# Nanobody mutations at a glutamate-centred site on a DUF1488 protein

A helical glutamate, hydrogen-bonded to the backbone of the binder's CDR2 loop, was the most distinctive residue of this site on the target, a DUF1488 domain-containing protein from Hyphomicrobiales. The binder was a 120-residue nanobody (VHH). All structures and binding effects were predicted by computer, and none was measured.

Target sequence: MKLEAIETNYTDVLDGVAFSMGCAGMRVVVIVTNEALVRMGLPMEDARRDPFLKEHLPLWQEIASAKFERGNYENRGSRVRILPRDLALVQFSRAS

Starting nanobody: DVQLVESGGGLVQPGGSLRLSCAASGDTSGIIAMGWYRQAPGKQRELVATIYPAGSTYYADSVKGRFTISRDNAKNTVYLQMNSLRPEDTAVYYCNALSVKSDGSLKDYWGQGTLVTVSS

Predicted starting complex, target first:
Amino acid sequence: MKLEAIETNYTDVLDGVAFSMGCAGMRVVVIVTNEALVRMGLPMEDARRDPFLKEHLPLWQEIASAKFERGNYENRGSRVRILPRDLALVQFSRAS
Amino acid sequence: DVQLVESGGGLVQPGGSLRLSCAASGDTSGIIAMGWYRQAPGKQRELVATIYPAGSTYYADSVKGRFTISRDNAKNTVYLQMNSLRPEDTAVYYCNALSVKSDGSLKDYWGQGTLVTVSS
Repeated sequence: MKLEAIETNYTDVLDGVAFSMGCAGMRVVVIVTNEALVRMGLPMEDARRDPFLKEHLPLWQEIASAKFERGNYENRGSRVRILPRDLALVQFSRAS
Repeated sequence: DVQLVESGGGLVQPGGSLRLSCAASGDTSGIIAMGWYRQAPGKQRELVATIYPAGSTYYADSVKGRFTISRDNAKNTVYLQMNSLRPEDTAVYYCNALSVKSDGSLKDYWGQGTLVTVSS
């Protein structure tokens, strides 16, 4: 089963910034964690954080999809968290 | 470090087409996005298009339907096909690569720029 892009907005949540994707008509919440954003140099108060998130929505969608395909999800598949280490799943050097 | 080399700029009439190329070399192992920005004289640099490793793309509204970003599957090379060019597309076009460094932080790399002039 694969995640699908759907219309979504970002929402601040306790541990990061959330947006939605779909799977077979069900909503899947994707959380870009504060830990990942801080590691990238984008702490909560940084003015560059919100523009970066908006500009790179497809990046987060690709990471979430890769995790979902591997069964690396939570809450019976309704939630995917993006952690610092997950950026390695979508680097160009892995594409063949 | 990553080195980016653009090519393909030039002078073209309105309605014409150009194809820009950007080759990435050096320590390319951490690249998570490549794309194009442009800067017209006296204006701020603006995002044009981005491509991601699984083939997802993003386009600025001003270029949707006219520009197409793509990449060579065998290499870290991206292209910008620019069709239906207008005088307002005149700018220096910069290749950009967004990379994740070994400590997890992000780094932007920029090419030298290639001039596109759209004029009668």

Numbering is sequential along each chain and follows no antibody scheme. In the starting complex, the glutamate, target Glu62, engaged binder Ala54, Gly55 and Ser56. Target Phe92 lay against binder Ile31, Met34, Pro53 and Arg71, while CDR3 covered target Met40, Phe52, His56 and Leu87. Each trial mutated the best design so far, called the template, and was compared with it.

## 1. Y52S

Y52S was predicted to render the nanobody far less potent at binding the target. In CDR2, Tyr52 had rested on target Pro58 and Leu59 and hydrogen-bonded to His56 and the backbone of Glu55. The mutant docked differently, with Ser52 touching target Gly41 and hydrogen-bonding to Arg48. Serine was probably too small to replace the ring that supported the original arrangement. The starting design remained the template.

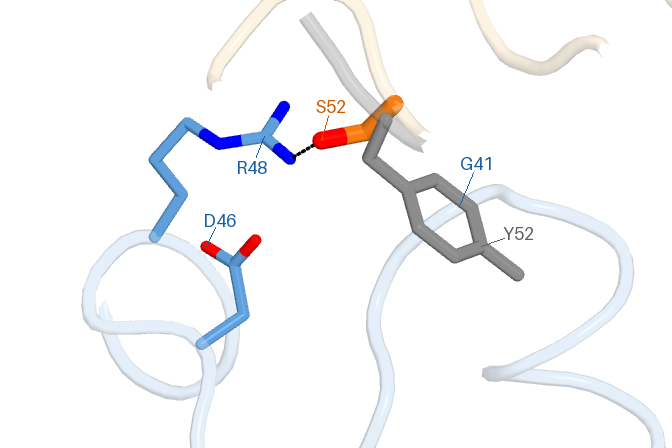
Y52S, with the old binder laid onto the new pose, showing the old side chain in gray, the new one in orange and target Gly41, Asp46 and Arg48 in blue. These views use one predicted model apiece and draw its polar contacts as dashes; only those that persist from model to model count as bonds in the text.

## 2. S56F/S105G

The computed effect of S56F/S105G on affinity was strongly detrimental. CDR2 Ser56 had hydrogen-bonded to target Glu62 through both backbone and hydroxyl, whereas CDR3 Ser105 only grazed target Arg39 and Met40. The mutant could not be placed reliably on the target. Losing the hydroxyl at 56 or loosening CDR3 with glycine could each have contributed, and the pair was dropped.

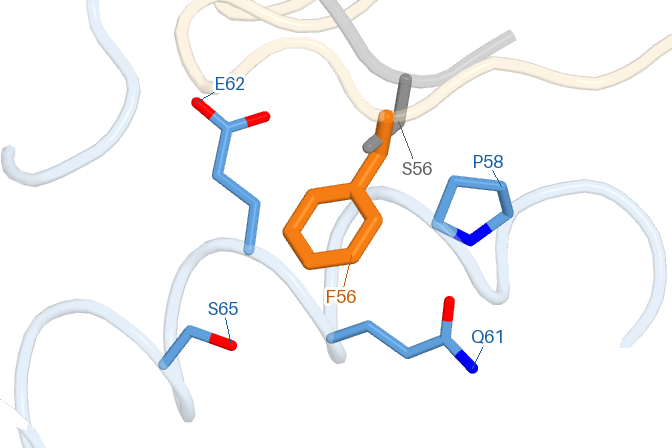
S56F beside target Pro58, Gln61, Glu62 and Ser65.

## 3. A54R

Adding A54R was expected to make binding tighter. CDR2 Ala54 had contacted only target Glu62. Arginine kept that contact, including the backbone hydrogen bond, and extended over target Ala66 to form a salt bridge with Glu69. These residues lay on successive turns of one helix face, which apparently suited a long side chain with a positive tip. A54R entered the template.

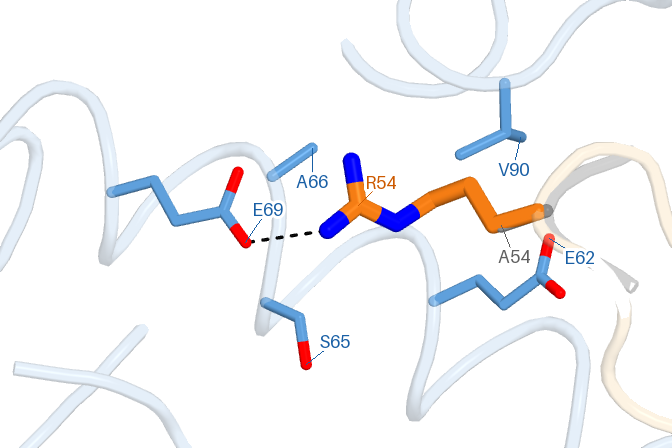
A54R with target Glu62, Ala66 and Glu69.

## 4. R54N

Once R54N was introduced, the modelled interaction weakened sharply. Asn54 held on to target Glu62 but, being short and neutral, gave up Ala66 and the Glu69 salt bridge. Some contacts formed elsewhere, while binder Met34, Tyr37 and Gly55 lost interactions with target Phe92, Glu55 and Glu62, respectively, which may have deepened the loss. Arg54 stayed.

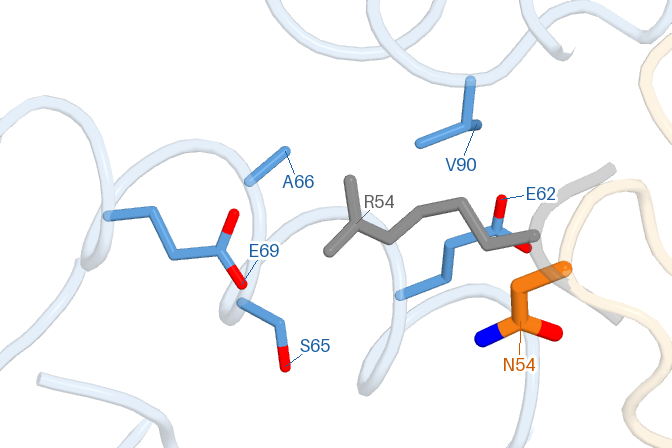
R54N near target Glu62, Ala66 and Glu69.

## 5. Y52F

Against the template, Y52F was predicted to leave binding about unchanged. Without the hydroxyl, the hydrogen bond to target His56 disappeared, but the ring still lay on Pro58 and Leu59 and also met Glu62. The nanobody shifted, losing some CDR1 contacts with target Phe92 and Leu59 while framework Arg45 gained a salt bridge to target Glu55. Alongside Y52S, this suggested that the ring mattered more than its hydroxyl. The template kept Tyr52.

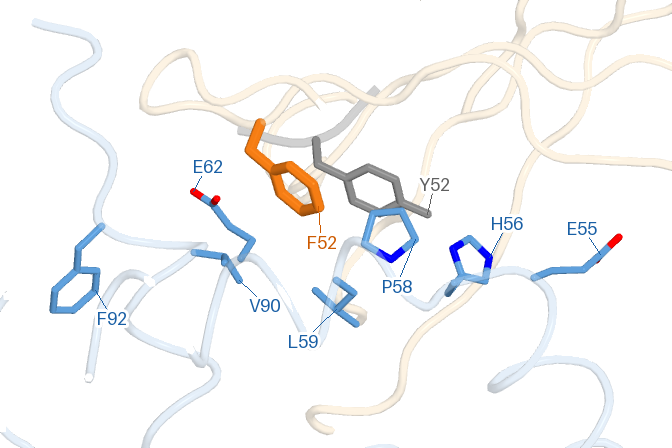
Y52F among target His56, Pro58, Leu59 and Glu62.

## 6. R54F/G104V

R54F/G104V rendered the nanobody less potent at binding in the prediction. Phe54 exchanged target Ala66 and Glu69 for nonpolar contacts with Val90 and Ala95. In CDR3, Val104 only brushed the target, much as glycine had. The missing salt bridge was a plausible cause, although the two mutations were not separated. Neither was kept.

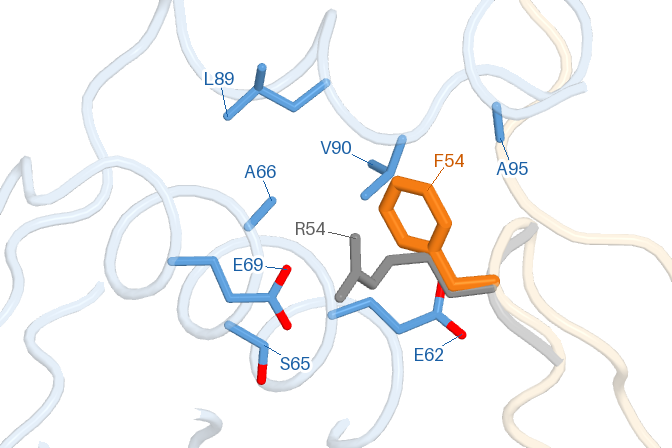
R54F with target Glu62, Glu69, Val90 and Ala95.

## 7. R54L

The predicted effect of R54L on affinity was detrimental. Leu54 retained target Glu62 and touched Val90, but no longer reached Ala66 or Glu69. Hydrophobic contact seemed a poor substitute for the charge pair, even with an added hydrogen bond from binder Tyr52 to the target Glu55 backbone. The template was unchanged.

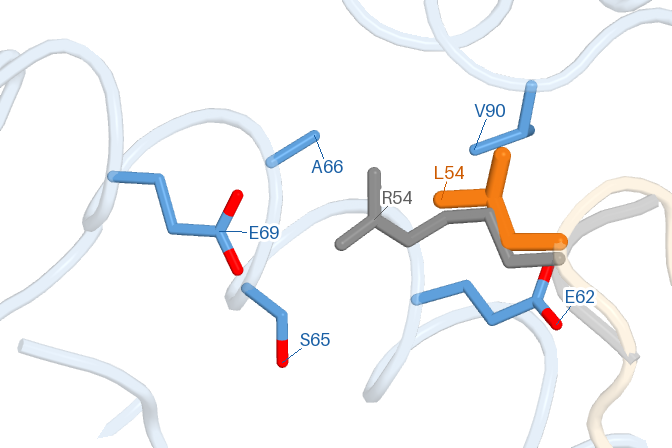
R54L beside target Glu62, Ala66, Glu69 and Val90.

## 8. R54K

Adding R54K was expected to make binding weaker. Lysine preserved the positive charge, yet contacted only target Glu62, leaving Ala66 and Glu69 behind. Charge alone therefore appeared insufficient: arginine's longer reach and broad guanidinium group probably made the salt bridge possible. Arg54 was retained.

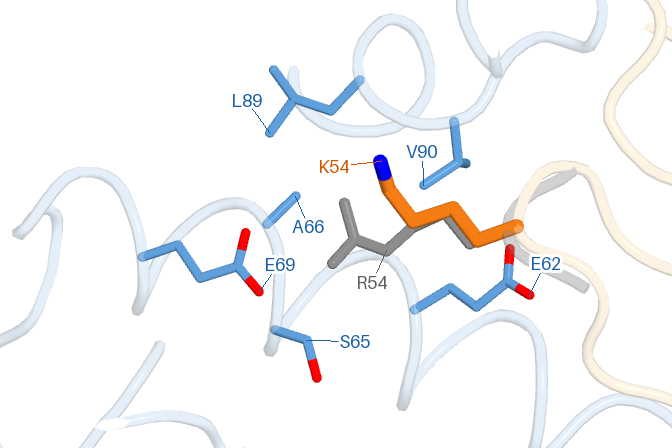
R54K near target Glu62, Ala66 and Glu69.

## 9. P53Y

Once P53Y was introduced, the computed interaction persisted at about the same strength. CDR2 Pro53 had sat against target Val90, Gln91 and Phe92. Tyrosine kept these partners, reached Arg94 and made a backbone hydrogen bond to Glu62, plausibly through the amide hydrogen that proline lacks. Binder Ser105 and Leu106 also gained backbone hydrogen bonds with target Arg39 and Met40. The contacts did not explain why no benefit followed, and P53Y was not adopted.

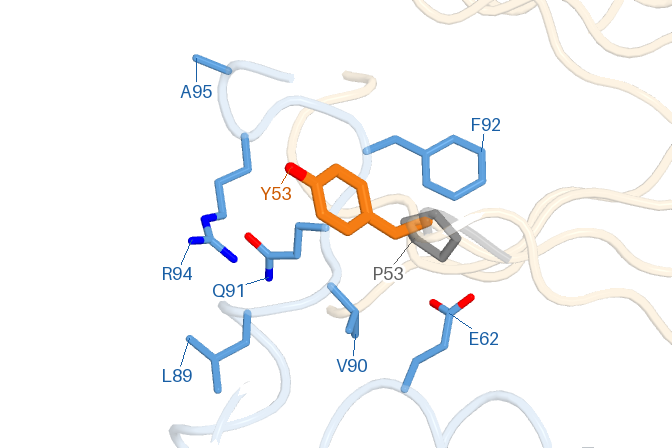
P53Y with target Glu62, Val90, Gln91, Phe92 and Arg94.

## 10. S29A

Compared with the template, S29A was predicted to leave the nanobody an essentially unchanged binder. In the template, CDR1 Ser29 only skimmed target Gln91, and alanine made similarly faint contact with Gln91 and Ser93. The hydroxyl seemed to contribute little at this edge of the interface. Ser29 stayed.

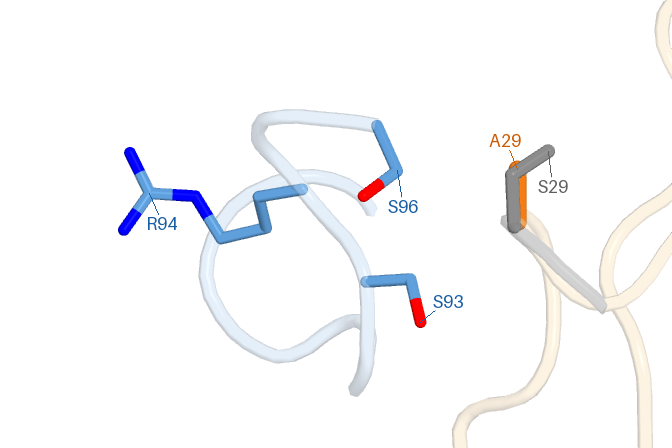
S29A near target Ser93, Arg94 and Ser96.

## 11. L98F

L98F was predicted to render the nanobody much less potent at binding. CDR3 Leu98 had leaned on target Phe52. Phenylalanine touched both that residue and target His56, but framework Tyr37 lost its hydrogen bond to target Glu55. The larger, more rigid side chain may have crowded this patch and disturbed its neighbours. Leu98 was kept.

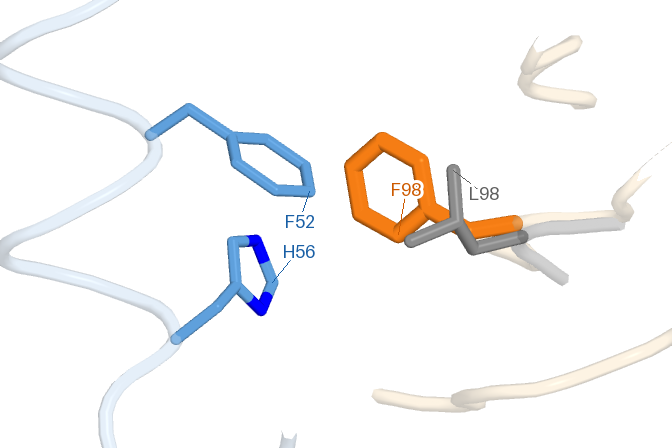
L98F against target Phe52 and His56.

## 12. L106F

The modelled effect of L106F on affinity was strongly detrimental. CDR3 Leu106 had nestled against target Met40 and Phe52, and phenylalanine kept both while adding Leu42. The contacts alone did not account for the loss, though a flat ring may have fitted this hydrophobic patch less well than a branched aliphatic chain. The mutation was discarded.

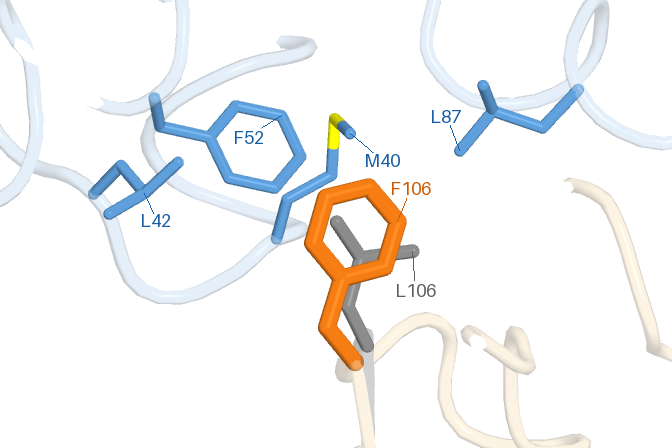
L106F among target Met40, Leu42, Phe52 and Leu87.

## 13. Y52R

Adding Y52R was expected to make binding far weaker. Binder Tyr52 had covered target Pro58 and Leu59 and hydrogen-bonded to His56. No dependable complex emerged for the mutant, so its contacts were unknown. A flexible, charged side chain was presumably ill suited to that largely nonpolar surface. Tyr52 remained.

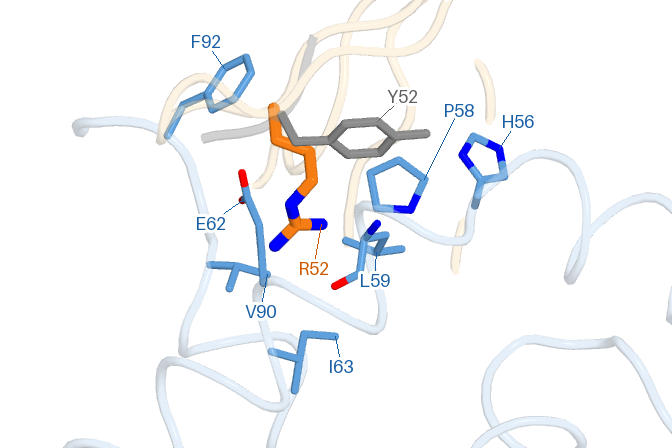
Y52R, with the variant laid onto the earlier design's pose, near target His56, Pro58 and Leu59.

## 14. G104Y

Once G104Y was introduced, the predicted interaction strengthened. CDR3 Gly104 had made only glancing contact with target Arg39, Met40 and Leu87. Tyrosine reached across to target Pro84 and Arg85, and binder Arg54 gained a hydrogen bond to the target Glu62 backbone. Aromatic rings often lie favourably against proline and arginine, so covering this unused surface probably supplied the gain. G104Y joined A54R in the template.

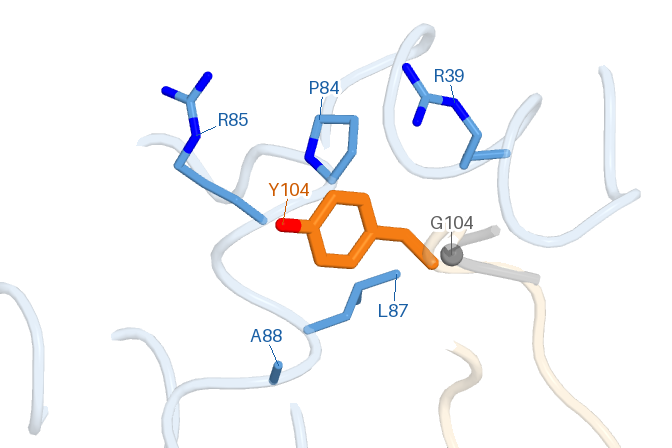
G104Y with target Arg39, Pro84, Arg85 and Leu87.

## 15. S56K

Against the template, S56K was predicted to leave the nanobody a poorer binder. Lys56 kept the backbone hydrogen bond to target Glu62 and added contacts with Pro58 and Gln61, but the bond from serine's hydroxyl was gone. Binder Arg54 also lost its bond to the Glu62 backbone. The extra packing, here and elsewhere, apparently could not replace a small hydroxyl donor beside the carboxylate. Ser56 was retained.

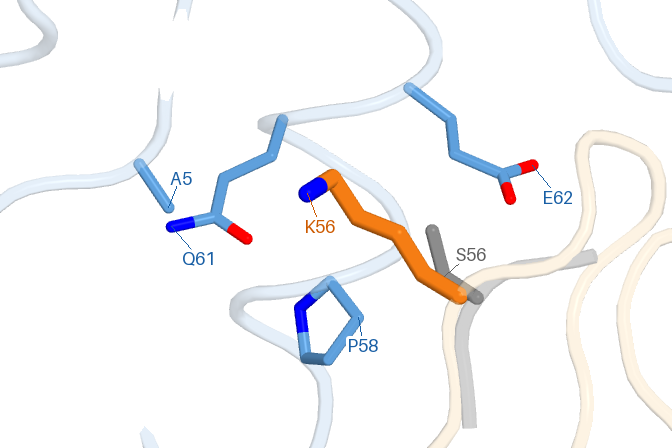
S56K beside target Pro58, Gln61 and Glu62.

## 16. P53A/L106I

P53A/L106I was computed to render the nanobody more potent at binding. In CDR2, Ala53 gave up target Gln91, kept Val90 and Phe92, and added a backbone hydrogen bond to Glu62. In CDR3, Ile106 kept target Met40 and Phe52, picked up Leu42 and paired its backbone with that of Met40. Binder Ile32 and Tyr104 gained contacts with target Val90 and Arg39, respectively, while Arg54 lost its bond to the Glu62 backbone.

Neither mutation was tried alone, so the credit belonged to the pair. Similar backbone bonds had appeared with P53Y without benefit, suggesting that side-chain fit also mattered. Both mutations entered the template.

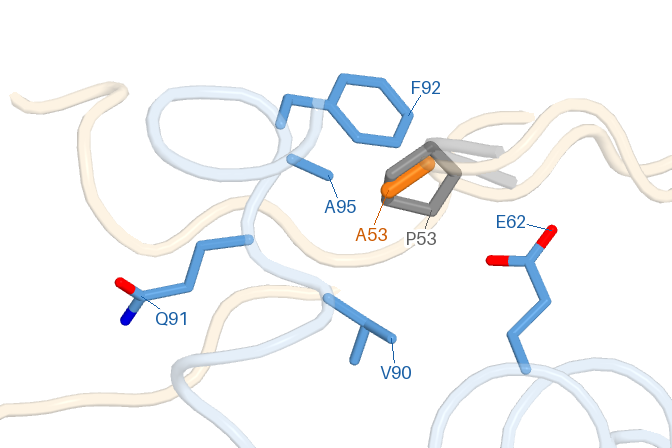
P53A with target Glu62, Val90, Gln91 and Phe92.

## 17. R54E

The expected effect of R54E on affinity was severely detrimental. Glu54 kept the backbone hydrogen bond to target Glu62 but lost Ala66 and Glu69. Binder Leu98 and Ile106 also parted from target His56 and Leu42, respectively. A carboxylate near Glu62 and Glu69 probably turned attraction into repulsion. The template kept Arg54.

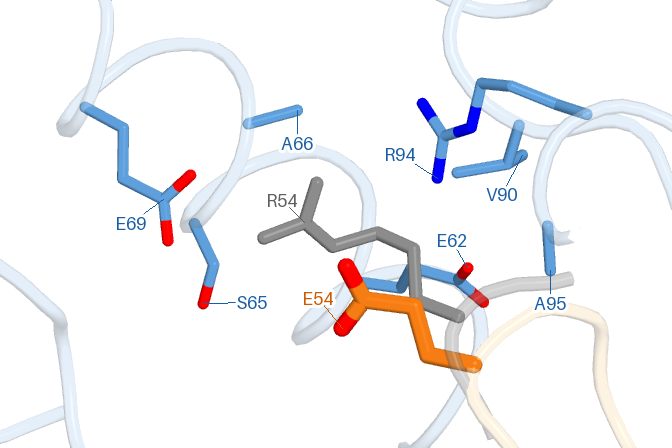
R54E near target Glu62, Ala66 and Glu69.

## 18. R54G

Adding R54G was predicted to make binding weaker. Gly54 retained only the backbone hydrogen bond to target Glu62, with no side chain to lie along the helix or pair with Glu69. That bond had survived every substitution at 54, so arginine's advantage most likely came from its side chain. Glycine was not adopted.

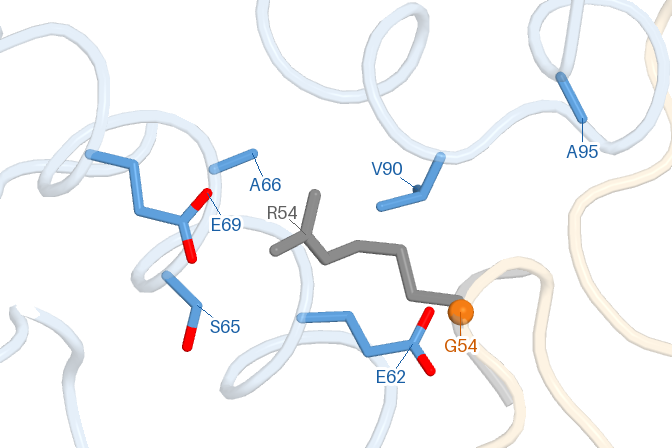
R54G beside target Glu62, Ser65, Ala66 and Glu69.

## 19. Y52W/S105N

Once Y52W/S105N was introduced, the modelled interaction weakened greatly. Binder Tyr52 had engaged target His56, Pro58 and Leu59, and binder Ser105 had paired backbone to backbone with target Arg39. The mutant's placement was too uncertain to assign contacts. Tryptophan may have been too bulky at 52, but an effect of Asn105 could not be excluded. Both mutations were dropped.

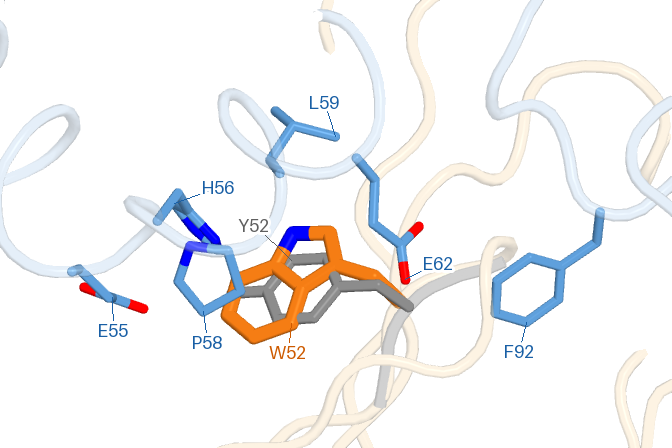
Y52W, with the variant laid onto the earlier design's pose, among target Glu55, His56, Pro58 and Leu59.

## The final design

The best design carried P53A/A54R/G104Y/L106I. It was predicted to bind far better than the starting nanobody, and its interface was modelled with confidence.

Final sequence: DVQLVESGGGLVQPGGSLRLSCAASGDTSGIIAMGWYRQAPGKQRELVATIYARGSTYYADSVKGRFTISRDNAKNTVYLQMNSLRPEDTAVYYCNALSVKSDYSIKDYWGQGTLVTVSS

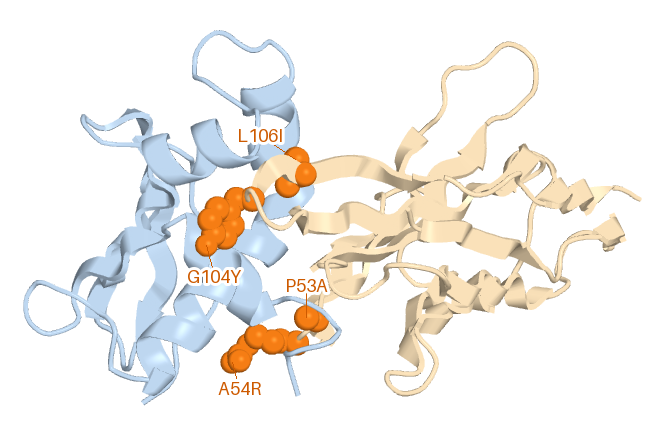
The whole final complex, with the target in pale blue, the binder in pale orange and the side chains that differ from the start as orange spheres.

## What the target wanted from a binder

The predictions favoured a CDR2 loop that surrounded target Glu62 with backbone hydrogen bonds from binder positions 53 to 56, backed by a serine hydroxyl at 56. At 54 they favoured arginine, the only residue tried that reached along target Ala66 to Glu69. Binder position 52 did best with tyrosine or phenylalanine over target Pro58 and Leu59. Binder Ile31, Met34 and Arg71 held target Phe92 in the final complex, but their preferences were untested.

In CDR3, the predictions favoured tyrosine at 104 against target Pro84 and Arg85, and branched aliphatic side chains around target Phe52: leucine at 98 and isoleucine at 106, the latter assessed only together with alanine at 53.

They disfavoured serine or arginine at binder position 52, lysine at 56, phenylalanine at 98 or 106, and every replacement tried for Arg54, especially glutamate and asparagine. Several larger side chains touched more of the target without improving predicted binding, so shape and the placement of polar groups appeared to matter more than added contact.